# Nanobody variants against MAD2A

The target is the mitotic spindle assembly checkpoint protein MAD2A.

Target sequence: MAKQAVRDQQGITLRGSAEIVAEFFSYGINSILYQRGIYPPETFTRVQKYGLTLLVTTDSELKNYLNNVVEQMKEWLCKCLVQRLVVVISSIESNEVLERWQFDIECDKTAKDESVPREKSQKAIQDEIRSVIRQITATVTFLPLLETACAFDLLIYTDKDLAVPEKWEESGPQFIANSEEVRLRSFTTTIHKVNSMVAYKIPFP

Starting nanobody, numbered sequentially along the chain: QLQLVESGGGLVQAGGSMRLSCAASRNIFPYQIGWHRQAPGKQRELVAKIANVNGVYADSVKGRFTISRDNTKNTVYLQMNSLKVEDTAVYYCAAYLRRTRETYWGQGTQVTVSS

Backbone model:
Amino acid sequence: MAKQAVRDQQGITLRGSAEIVAEFFSYGINSILYQRGIYPPETFTRVQKYGLTLLVTTDSELKNYLNNVVEQMKEWLCKCLVQRLVVVISSIESNEVLERWQFDIECDKTAKDESVPREKSQKAIQDEIRSVIRQITATVTFLPLLETACAFDLLIYTDKDLAVPEKWEESGPQFIANSEEVRLRSFTTTIHKVNSMVAYKIPFP
Amino acid sequence: QLQLVESGGGLVQAGGSMRLSCAASRNIFPYQIGWHRQAPGKQRELVAKIANVNGVYADSVKGRFTISRDNTKNTVYLQMNSLKVEDTAVYYCAAYLRRTRETYWGQGTQVTVSS
């Protein structure tokens, strides 16, 4: 039976887990873009999700871009191929990276067999996701103001990109000089686990 | 590979207006797109750059030039108003992708401002 986990009578499937995680990224990315002011606040609309009032974009081009990314993520999550998603925020004028939101993804590859049920209620999963999204919002209040015009980029790292694990973060285009890191809460569907963090440049005169 | 083609250049009188277009061969949403210019005997300089919705401008063109993008047409525009003789240059469209650090350039379009 390939139904999503609507109730906790059945375990979570790899496909169902991938859908839950991809959905989290859709709302999480929207929250970051809204909270950090990357897009004008009037271009977002309110929705109810995870027991929260969240903001989602009404800009059709951003919506199309995010939908394409999320659908590709879902396909890769179903194959346990995704290692990391990164939201990079940078100055348009200087190209300097000012802030980086990183989501590391672990996948239990034994879930491809569907031979062993995995028990976790949908409510428990949604409570964990709600906690992570609330923490994103709370963490934004401590981040330095973005005082220059900024751009964002989405980067997805998969097993096929074997160059990702090297030290590109310290010397590559996503490197942040004089940074601090804040680890956030994780969530797990039992099949995928998402570990979240943000790194940001410490402002110096 | 991303290809960029500029159009809209030509001869214009000082004080006039002109709009440049940069057509891209595929979706430009993930790119930062810039206009650069190079006058004879000068180094190429950034004129304006646009990312998602926000743009930045060189001081010499602020208030006179406006950069915009239409991702549904894969096109970036540079509206140039109150043109001056010193705006005479070849104008180049450039696309920058952070993930790869790649920059793609168009062939350029000539803008000549006569007194």

All structures and binding effects described here are computed predictions, not experimental measurements.

## R101→K

In the nanobody's CDR3, R101 lies against the target's G172 and P173. With lysine in its place, the variant is predicted to bind worse than the start, which remains the working design. No reliable bound structure emerges, so it is unclear why one positive side chain fares worse than the other.

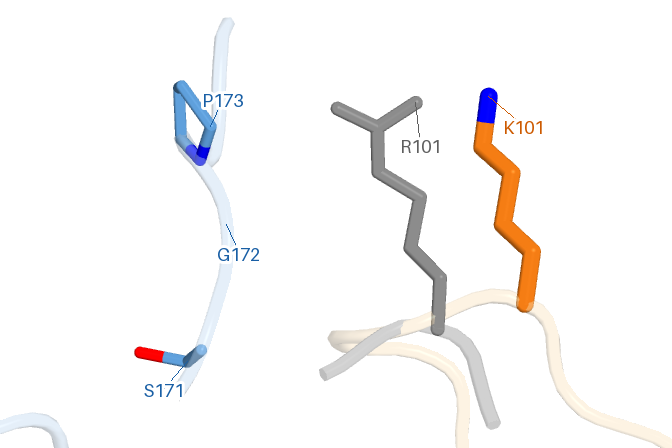
R101→K near target S171, G172 and P173, with the old side chain gray, the new one orange and target residues blue. Dashes in these pictures mark polar contacts in a single prediction; a bond that most other predictions lack is treated as absent in the text.

## K49→F

K49 in CDR2 rests on target I92 and hydrogen-bonds to that residue's backbone and to target N95. Swapping it for phenylalanine is predicted to weaken binding greatly, and the lysine stays. The complex cannot be modelled with confidence, but a phenyl ring can supply neither hydrogen bond, which probably accounts for the loss.

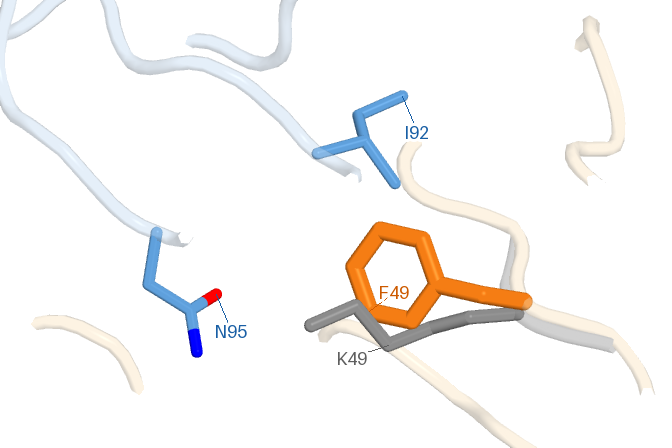
K49→F overlaid on the earlier design's pose, beside target I92 and N95.

## R98→E

R98 in CDR3 forms a salt bridge with target D153 and hydrogen-bonds to the target backbone at N95 and P173. The glutamate variant is a far poorer predicted binder than the working design. Its placement is uncertain, though reversing the charge would likely set two carboxylates against each other and remove the donors for both backbone bonds.

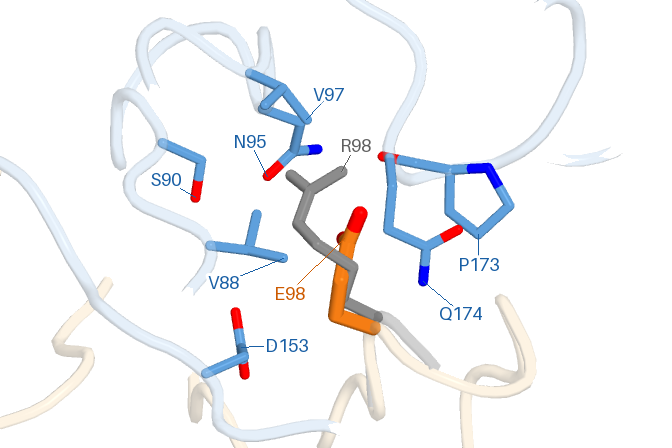
R98→E overlaid on the earlier design's pose, with target residues including N95, D153 and P173.

## K49→M

Methionine replaces the binder lysine that bonds to target N95 and the I92 backbone. This variant is predicted to bind far worse, and K49 is retained. No dependable pose results. Methionine roughly matches lysine's length and flexibility, which suggests that a chain lying along I92 is insufficient without the charged, hydrogen-bonding tip.

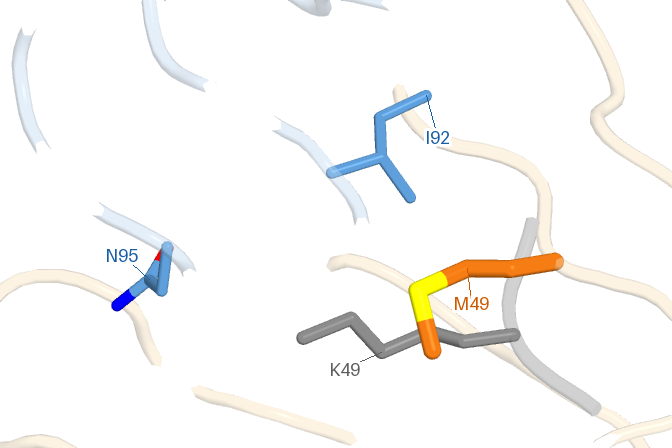
K49→M beside target I92 and N95.

## R101→E

This swap reverses the charge of binder R101, which contacts the target loop at G172 and P173. It is predicted to strengthen binding, and the variant becomes the working design.

E101 only grazes target Q174, while elsewhere a close approach of like charges, binder D70 and target E61, disappears. With no strong new contact, the benefit may come from removing the arginine or from a small shift in how the nanobody sits.

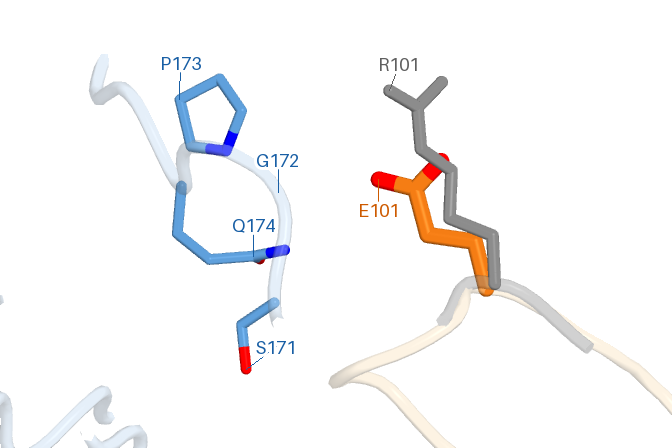
R101→E alongside target S171, G172, P173 and Q174.

## F29→V

F29 in CDR1 sits against a target helix, touching E61, L62 and Y65. Valine here gives a much poorer predicted binder, so the working design keeps phenylalanine. The variant has no well-defined binding mode. Valine is still hydrophobic, but is probably too short to reach across this face of the helix.

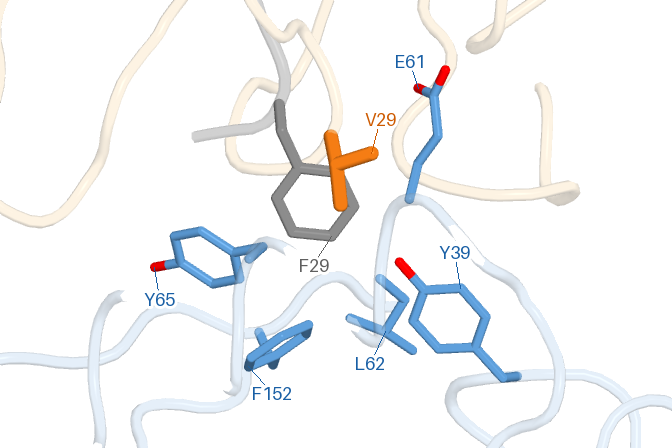
F29→V with target Y39, E61, L62, Y65 and F152.

## P30→T

The neighboring CDR1 residue, P30, makes only marginal contact with target D153. With threonine there, the nanobody is predicted to bind better, and the swap joins E101 in the working design. T30 settles against target Y65, on the helix that F29 already touches. Removing proline's backbone constraint may let the loop make this extra contact.

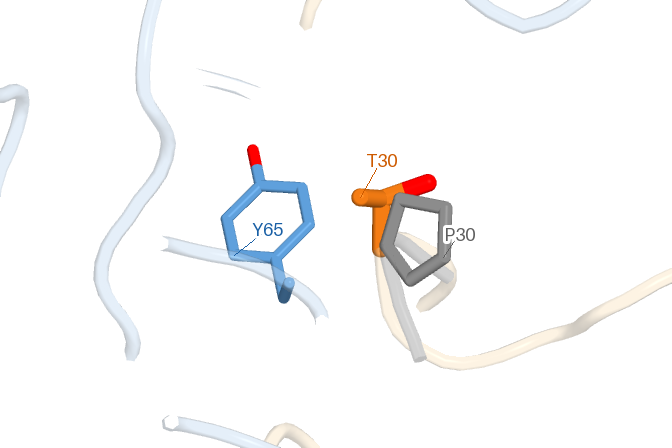
P30→T next to target Y65.

## R99→L

R99 in CDR3 leans on L155, in a target strand. Changing it to leucine is predicted to weaken binding sharply, and the arginine is kept. L99 still touches L155, so the contacts do not explain the drop. Arginine's length or charge may matter even though its immediate partner is hydrophobic.

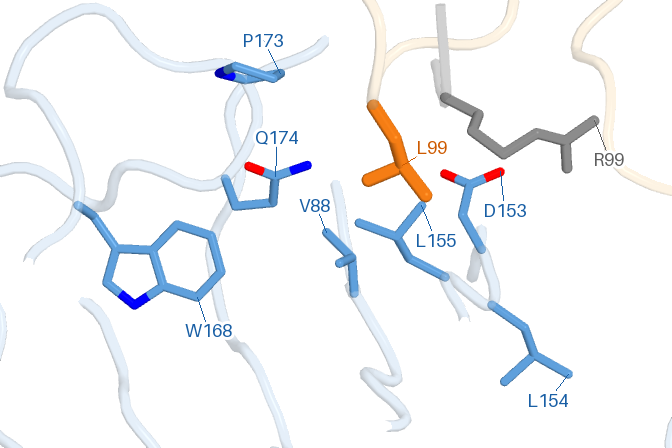
R99→L among target residues including V88, D153, L155 and W168.

## R98→Y

In the working design, R98 pairs with target D153, touches Q174 and hydrogen-bonds to S90 and the N95 backbone. The tyrosine variant is predicted to bind much worse and is set aside. It cannot be placed reliably on the target. A neutral ring with one hydroxyl is unlikely to replace a group that provides a salt bridge and several hydrogen bonds at once.

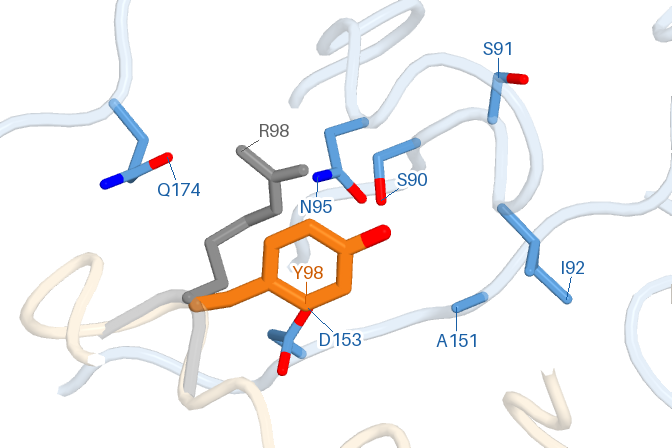
R98→Y overlaid on the earlier design's pose, with target residues including S90, N95, D153 and Q174.

## G55→S

G55 in CDR2 has no consistent contact with the target. Serine at this position makes a better predicted binder and is carried forward with T30 and E101.

S55 just brushes target I92 and A149, and binder E101 now rests on target P173. The serine's own contacts seem too light to explain the gain. Being less flexible than glycine, it may instead steady CDR2 in its bound shape.

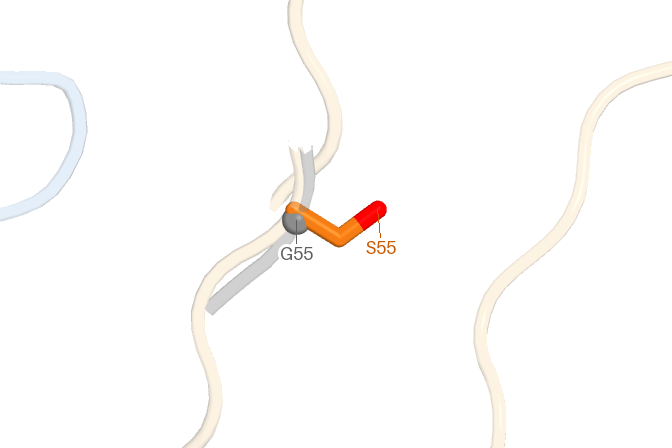
G55→S, with no target residue near enough to be drawn.

## V53→G

V53 in CDR2 lies against target Y39. Cutting it back to glycine is predicted to weaken binding, so valine stays. G53 hardly reaches Y39, although binder N52 picks up a contact with target A151. The likely cost is lost nonpolar contact with the tyrosine ring, perhaps compounded by a looser loop.

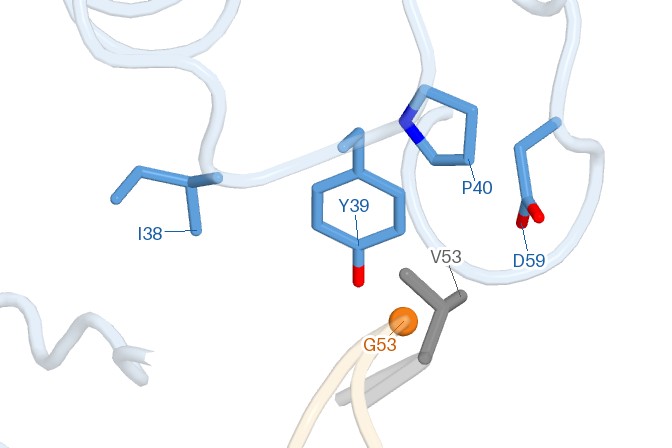
V53→G near target I38, Y39, P40 and D59.

## E101→A

Alanine replaces binder E101, which now touches target P173. Predicted binding is essentially unchanged, and the working design keeps glutamate. A101 has no lasting target contact, while binder R98 takes up contact with P173. A negative charge therefore looks unnecessary here, and the earlier gain more plausibly came from losing a long, positive side chain.

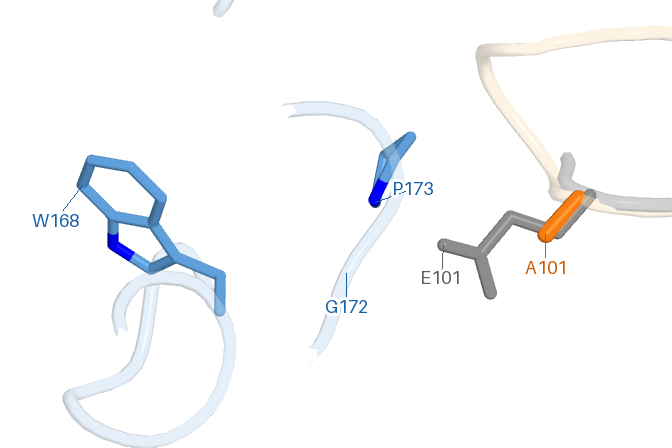
E101→A near target W168, G172 and P173.

## K49→Y

Binder K49, still bonded to target N95 and the I92 backbone, is swapped for tyrosine. The result is a far poorer predicted binder and is not kept. No trustworthy complex is obtained. Tyrosine can donate a hydrogen bond, but its rigid, uncharged side chain seems no more able than phenylalanine or methionine to stand in for lysine's amino group.

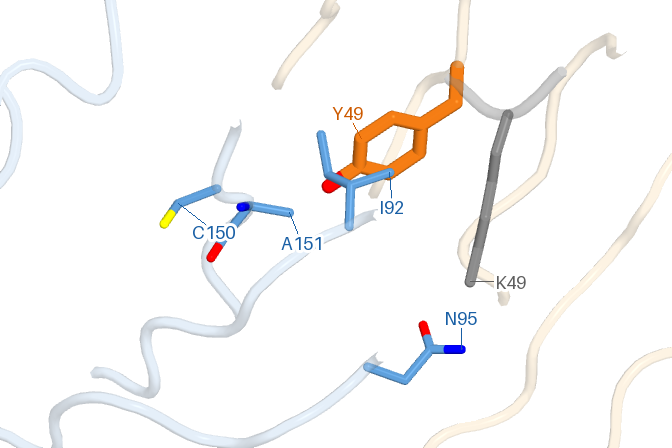
K49→Y with target I92, N95, C150 and A151.

## F29→R

Arginine takes the place of binder F29, which covers target E61, L62 and Y65. The variant is predicted to bind about as well as the working design, and F29 remains.

R29 keeps contact with E61 and Y65 and forms a salt bridge to E61, but loses L62. Among other shifts, binder R98 loses its salt bridge to target D153 and gains a hydrogen bond to Q174, so gains and losses may cancel. Taken with the valine variant, this suggests that reach matters more than aromaticity at position 29.

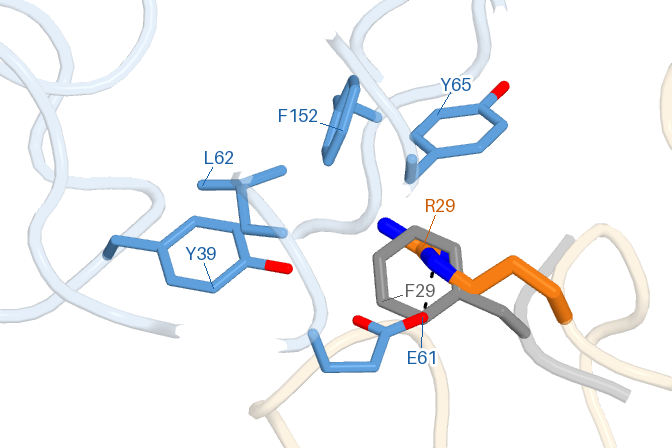
F29→R with target Y39, E61, L62, Y65 and F152.

## N52→I

N52 in CDR2 fits against target Y39 and F152 and hydrogen-bonds to the F152 backbone. With isoleucine, the nanobody is predicted to bind worse, and the swap is dropped.

I52 only skims the two aromatic residues, and the backbone bond is gone. Binder R98 also loses its salt bridge to target D153, and binder E101 its contact with P173. Despite the aromatic surroundings, this spot appears to favor a small polar group that can reach the main chain.

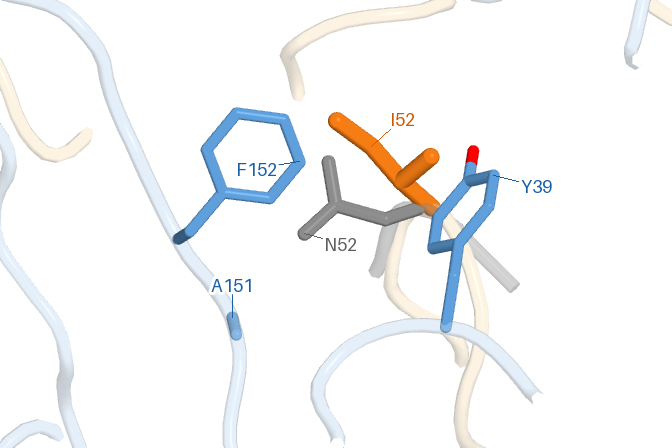
N52→I beside target Y39, A151 and F152.

## N54→L

N54 in CDR2 hydrogen-bonds to the target backbone at both I38 and C150. The swap to leucine is predicted to weaken binding severely, so asparagine is retained.

L54 lies against target I38 and Y39 but makes neither bond. Contacts with the target helix also thin out, as binder F29 leaves L62 and binder N71 no longer rests against E61. Leucine's shape resembles asparagine's, which points to the amide as the important feature.

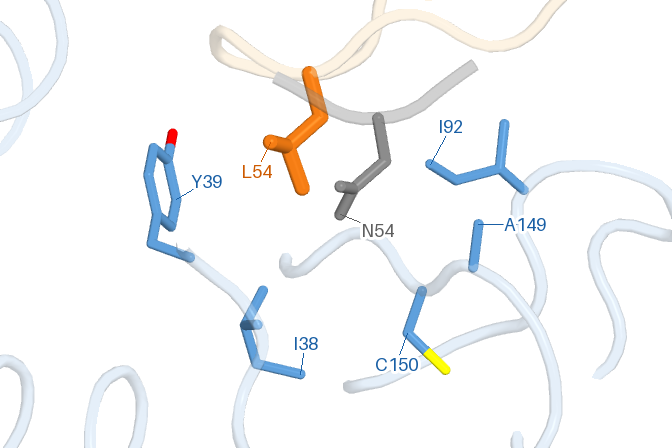
N54→L among target I38, Y39, I92, A149 and C150.

## Y96→W

Y96 in CDR3 rests against target N95. Tryptophan leaves predicted binding about the same, and tyrosine stays in the working design. W96 scarcely meets N95, while binder N52 gains contact with target A151 and binder E101 loses P173. The position seems to tolerate a larger ring without profiting from it.

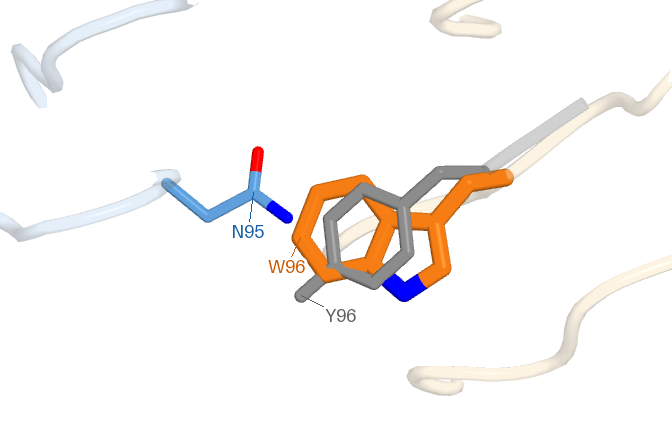
Y96→W next to target N95.

## P30→T + G55→S + R101→E

The best design of the series carries these three swaps. It is a far better predicted binder than the start, and its interface is modelled with confidence.

Final sequence: QLQLVESGGGLVQAGGSMRLSCAASRNIFTYQIGWHRQAPGKQRELVAKIANVNSVYADSVKGRFTISRDNTKNTVYLQMNSLKVEDTAVYYCAAYLRRTEETYWGQGTQVTVSS

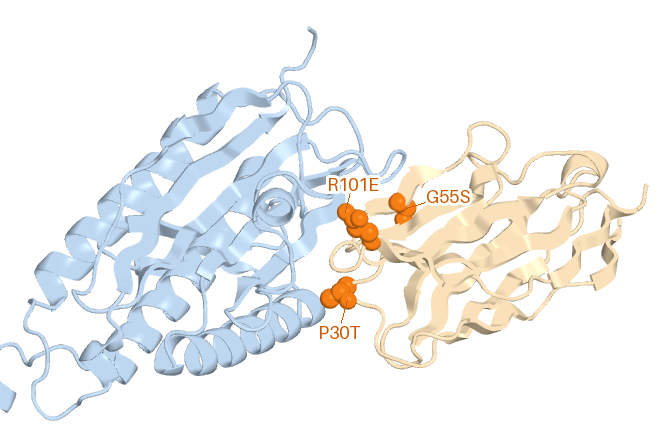
The final complex, with MAD2A pale blue, the nanobody pale orange and the side chains from P30→T + G55→S + R101→E as orange spheres.

## What MAD2A wants from a binder

The predictions favor well-placed polar side chains, several of them bonded to the target's backbone. Binder K49 engages target I92 and N95, binder N54 links target I38 and C150, and binder N52 bonds to target F152. In CDR3, R98 pairs with target D153 while bonding to S90 and N95. Every replacement tried at these positions lowers predicted binding, as does leucine in place of R99, so hydrophobic swaps there and an acid at 98 are best avoided.

Around these anchors, the models favor a large side chain at binder position 29, phenylalanine or arginine, against the target helix, with T30 beside it on target Y65. They prefer valine to glycine at binder position 53, against target Y39, and serine to glycine at 55. Binder position 96 accepts tyrosine or tryptophan. At 101, glutamate and alanine are comparable, and the residues to avoid are arginine and lysine.